Side-chain replacements in a minibinder against a bacterial DUF1934 domain-containing protein

The binder covers a surface of this DUF1934 domain-containing protein that is built mostly from β-strands, with a few adjoining loops. Methionine, isoleucine, leucine and tyrosine side chains lie there alongside polar and charged groups, and the 78-residue minibinder meets them chiefly with two helices.

Target sequence: MAEKKSINLVISNNQYSEKLIPTGQTYKRVLILEDNIEVTTEGFLYNKGKSMYITYDEVADGGLENTKTIVKLEGEDKLQIRRYGKDDGAGMMDMRLEEGVLNITRYVIPTGNLEMEIYTNKIENSLDEDGFGKISADYKIKMEPYVNLRNKLEIEVKPC

Starting binder sequence: DEEEEREVRNLAEATAYLLKQANPDLDVTVEVTRDEDGKLVVTIRLSDGSYYYFDDASALFRAFLYAFFFGYAPPPRR

All structures and binding changes described here are computed predictions, not experimental observations. Each variant is made from, and compared with, the best design up to that point, called the parent. Replacements are always in the binder.

(1) Binding-wise, the F68Y/F69M variant is predicted to be improved. On helix 2, Y68 keeps the phenylalanine's contacts with target M93, Y107 and M116, and adds target M95 and a hydrogen bond to the backbone of target D94. M69 trades target I141 for N13. The new hydrogen bond plausibly helps, although either replacement could be responsible. Both are carried forward.

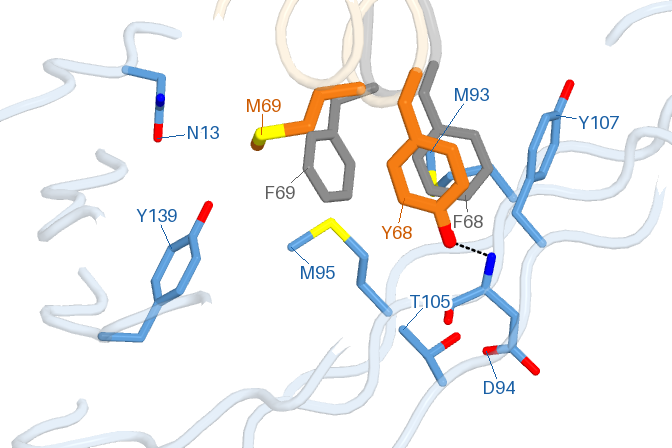
F68Y and F69M, with old side chains in gray, new ones in orange, and target residues including N13, D94 and M95 in blue. These views use one predicted model apiece and draw its polar contacts as dashes; the discussion ignores those that don't recur across predictions.

(2) In this model, E4D with F64V appears to leave the binder much worse at binding the target. In the parent, E4 on helix 1 rests on target Y146, and F64 on helix 2 lies against target Y107, L114 and M116. The variant cannot be placed reliably, so its contacts are unknown, but valine may be too small for that hydrophobic patch.

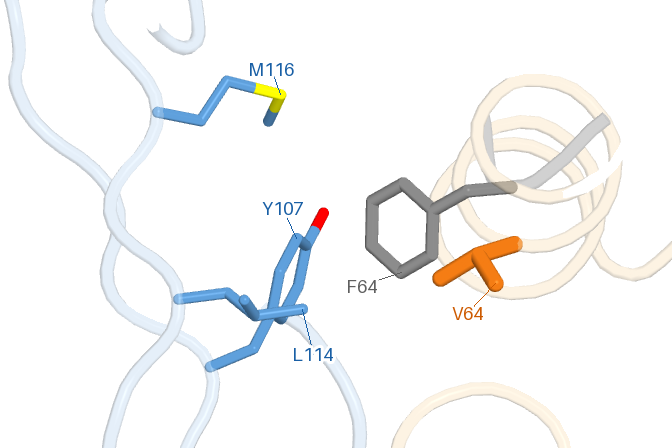
F64V beside target Y107, L114 and M116.

(3) For the E7K/R62Y variant, we would expect weaker binding than the parent's. K7 on helix 1 exchanges packing against target Y146 for a backbone hydrogen bond. Y62 on helix 2 still touches target L149, but loses the arginine's contact with target E34 and its salt bridge to target D35. Removing a positive charge beside these acids may contribute.

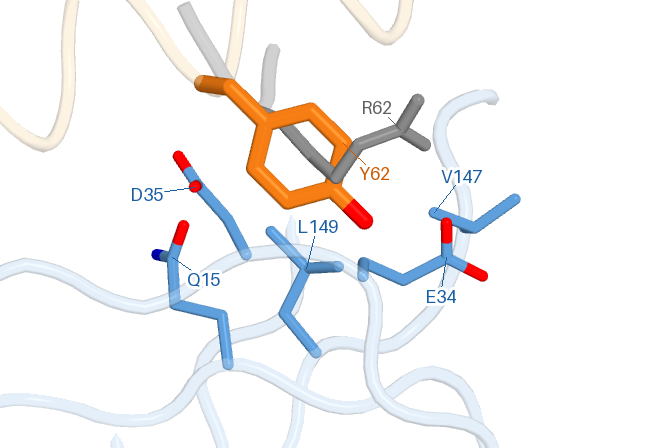
R62Y near target E34, D35 and L149.

(4) For the E4L/F64W variant, predicted affinity falls relative to the parent. L4 still meets target Y146, and W64 keeps target Y107, L114 and M116, so the direct contacts do not explain the result. Binder E7, Y17 and P24 each lose a contact, perhaps because the larger ring alters how the binder sits.

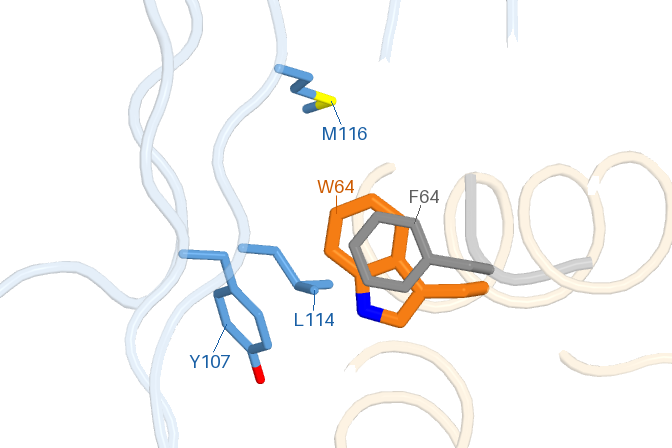
F64W with target Y107, L114 and M116.

(5) Modelled binding is impaired in the V8I/Y17N/Y68L variant. Binder position 8 has no stable target contact before or after. N17 on helix 1 hydrogen-bonds to target Y107, but gives up the tyrosine's broad packing and its bond to target D87. L68 loses target D94, M95 and M116. The loss of either ring could account for the decline.

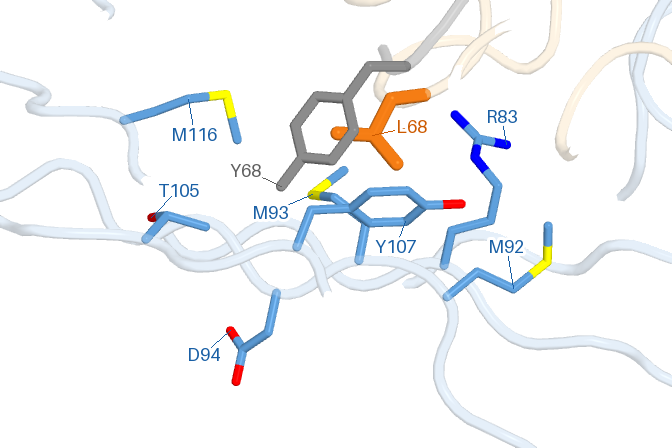
Y68L among target M93, D94, Y107 and M116.

(6) A14M with Y68V appears, in the model, to make the binder worse at binding. M14 on helix 1 reaches further than alanine, adding target I109, G112 and N113. V68, like leucine, loses target D94, M95 and M116, and valine is also a poor helix former. Any benefit from M14 seems too small to compensate.

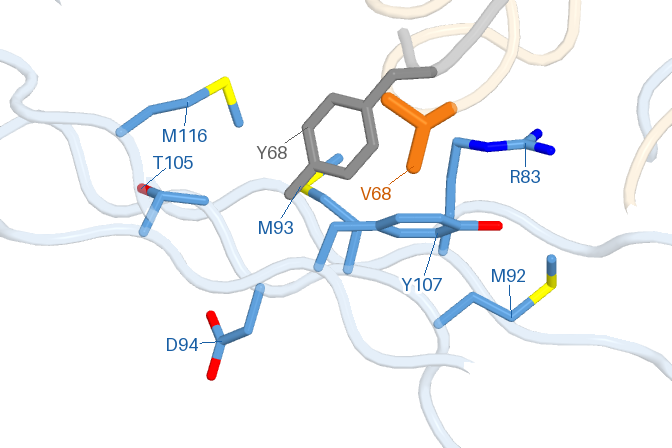
Y68V among target M93, D94, Y107 and M116.

(7) The L18F/R62D variant is expected to bind far more weakly than the parent. F18 on helix 1 keeps target Y107 and adds M92, whereas D62 has no lasting contact and may be repelled by target E34 and D35. The binder also shifts, and its E4 and E7 no longer rest on target Y146. Either replacement could drive that movement.

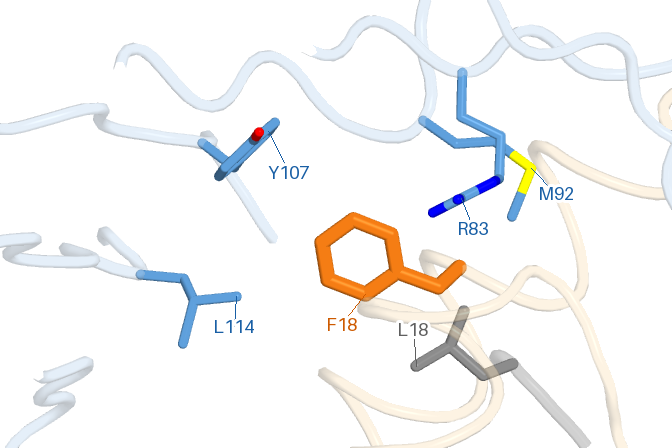
L18F near target R83, M92 and Y107.

(8) With E7F and A22I, computed affinity rises sharply over the parent's. On helix 1, F7 extends the glutamate's contact with target Y146 to M143 and V147. Further along, I22 settles against target loop residues G63 and L64, where alanine only grazed the loop. Better nonpolar coverage at either site or both is the likely cause. This variant becomes the parent.

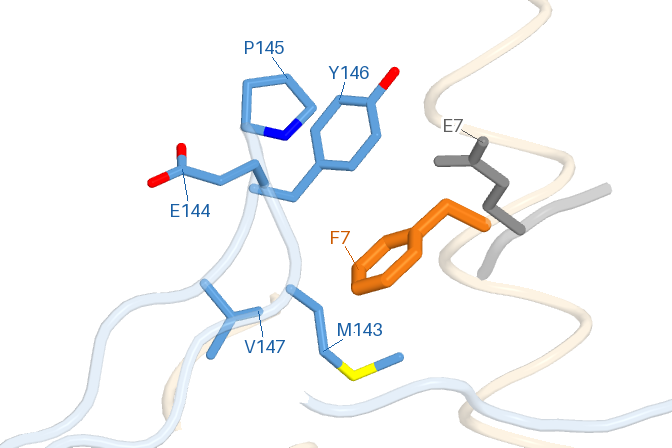
E7F beside target M143, Y146 and V147.

(9) In terms of binding, the Q21F/I22N variant is predicted to be impaired. F21 on helix 1 gives up a hydrogen bond to target Y107 and instead engages target G63, L64, A90 and G91. The polar N22 only brushes the loop that isoleucine covered. These losses apparently outweigh the ring's new contacts.

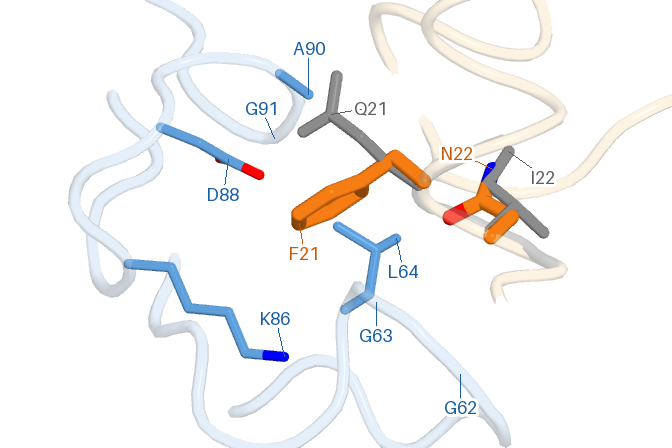
Q21F and I22N near target G63, L64, A90 and G91.

(10) In this model, E3F, F7W and Y68I together leave the binder much worse at binding. F3 on helix 1 gains packing against target P145 and Y146, and W7 adds target E144 and P145. I68, however, loses target D94, M95 and M116. This echoes the other aliphatic replacements at binder position 68, though none is tested alone.

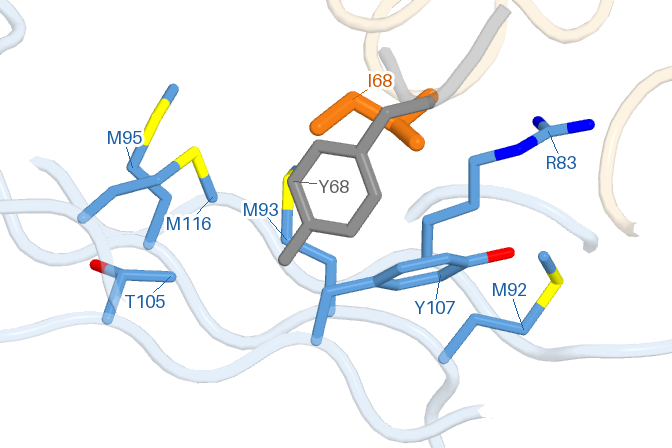
Y68I among target M93, M95, Y107 and M116.

(11) For F61Y with Y72M, we would expect binding to be weaker than the parent's. Y61 on helix 2 stays against target I141, M143, V147 and L149 but loses M116, and its hydroxyl may be poorly accommodated in such nonpolar surroundings. In the binder's loop, M72 makes only glancing contacts, where tyrosine had no persistent ones.

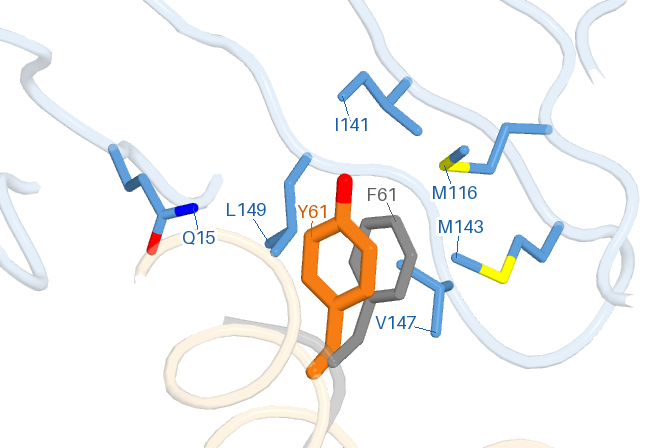
F61Y with target M116, I141, M143, V147 and L149.

(12) For the I22A/S50R variant, predicted affinity falls far below the parent's. A22 keeps target L64 but loses G63, and binder F61 parts from target M116 and I141. Position 50, on a binder strand, has no stable target contact with either side chain. The result fits a role for I22, but an indirect effect of R50 cannot be excluded.

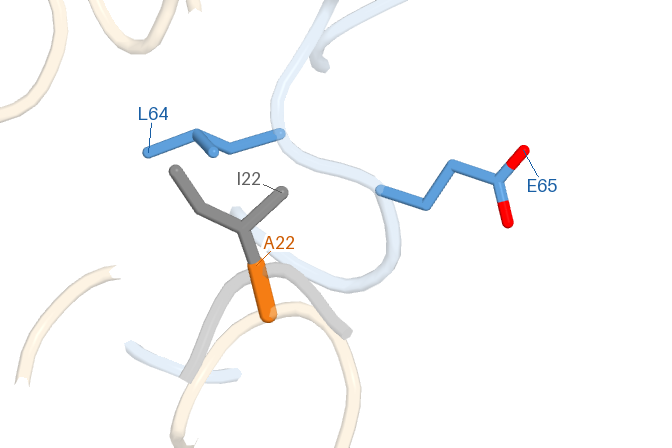
I22A near target L64 and E65, with the old binder superimposed on the new pose.

(13) Computed binding is impaired for E3H/E4K/Y68F. H3 gains a hydrogen bond to target Y146, and K4 preserves the glutamate's contacts there. F68 loses the hydrogen bonds to target R83 and D94, along with packing against target Y107 and M116. This suggests that the tyrosine hydroxyl matters, although the charge changes on helix 1 may also contribute.

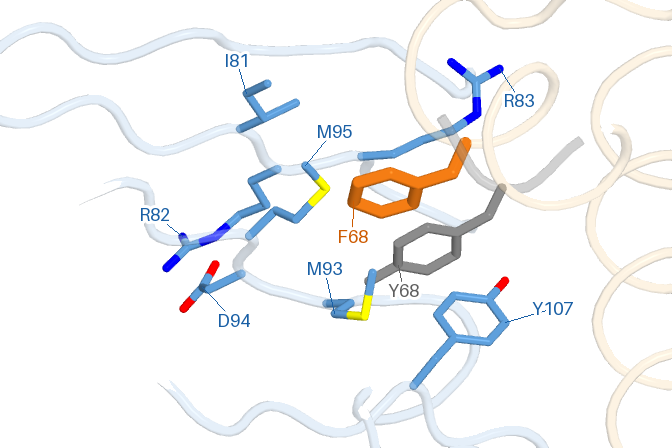
Y68F beside target R83, M93, D94 and M95.

(14) In the model, L18R with L65A seems to leave the binder no better or worse at binding. R18 keeps target Y107 and touches target R83, despite their like charges. A65 on helix 2 loses the leucine's contact with target I141. New contacts from binder Y17, Q21 and F70 may offset these costs. The parent is retained.

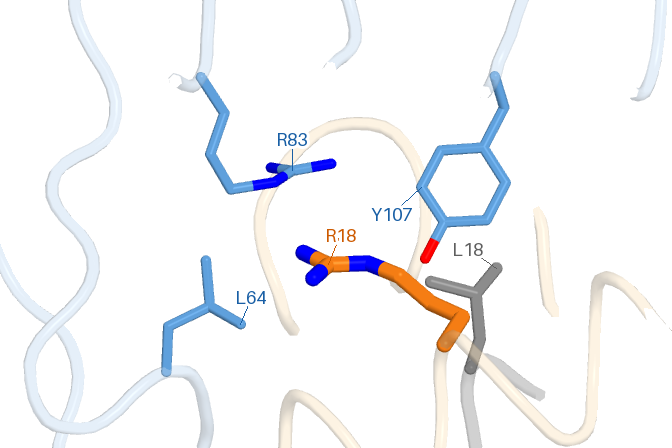
L18R near target L64, R83 and Y107.

(15) The I22Q/F61E variant is expected to bind much more weakly than the parent. Q22 lets go of target G63 and L64. E61 retains only target V147 from the hydrophobic cluster around the phenylalanine. Placing a carboxylate in that cluster is probably costly, but its effect cannot be separated from the loss of I22.

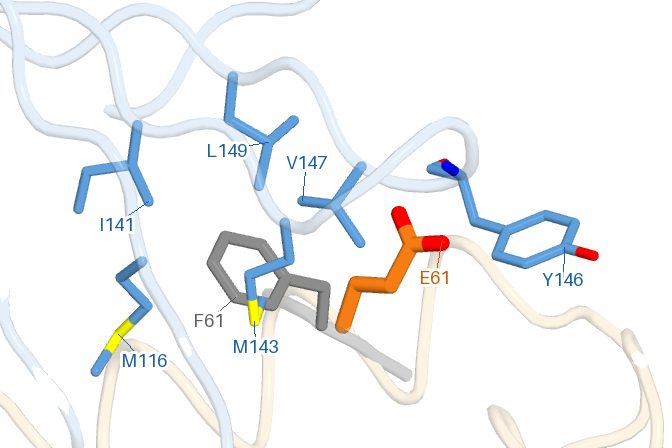
F61E with target M116, I141, M143, V147 and L149.

(16) For the E4F/S58N/Y72R variant, predicted affinity rises relative to the parent. F4 lies against target Y146 without the earlier backbone hydrogen bond. On helix 2, where serine hardly reached the target, N58 touches target V147 and hydrogen-bonds to the backbone of target N148. R72 gains contact with target V39. Any of these could supply the gain, and all are kept.

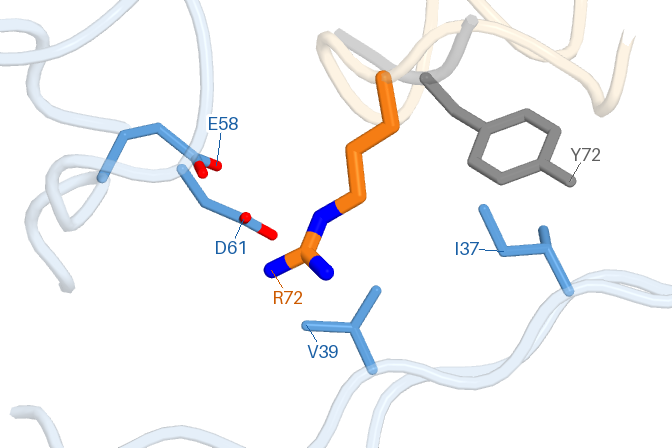
Y72R near target I37, V39, E58 and D61.

Variant 16 is the best design overall and is predicted to bind far better than the start. It carries E4F, E7F, A22I, S58N, F68Y, F69M and Y72R.

Final binder sequence: DEEFERFVRNLAEATAYLLKQINPDLDVTVEVTRDEDGKLVVTIRLSDGSYYYFDDANALFRAFLYAYMFGRAPPPRR

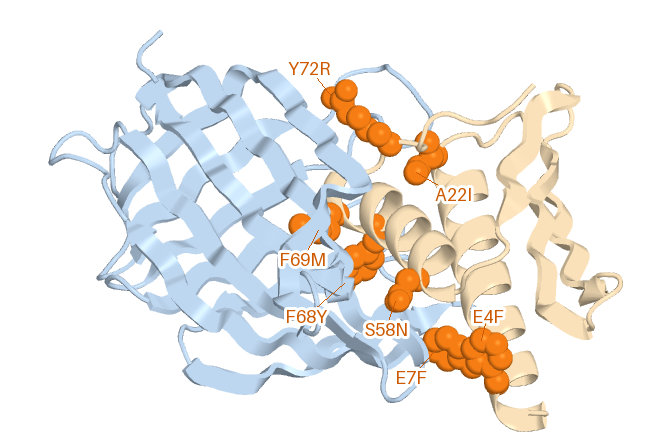
The final complex, with the target in pale blue, the binder in pale orange, and side chains that differ from the start as orange spheres.

The predictions favor a binder that covers this target with well-fitted hydrophobic side chains, supported by hydrogen bonds to the target backbone. Because replacements always come in groups, each positional preference is an inference. On helix 2, they favor phenylalanine at 61 for the cluster around target I141 and M143, phenylalanine at 64 against target Y107, L114 and M116, and tyrosine at 68, which combines ring packing with a bond to target D94. Arginine at 62 suits the acidic target pair E34 and D35, while binder N58, M69 and the loop residue R72 accompany predicted gains.

On helix 1, the predictions favor phenylalanine at 4 and 7 around target Y146, tyrosine at 17 by target I109 and P110, and isoleucine at 22 against target G63 and L64. Binder positions 18 and 65 appear to tolerate some change. The choices to avoid are aliphatic side chains at 68, a hydroxyl or charge at 61, a smaller or bulkier residue at 64, loss of the positive charge at 62, and small or polar residues at 22. Extra contacts elsewhere do not appear to make up for those changes.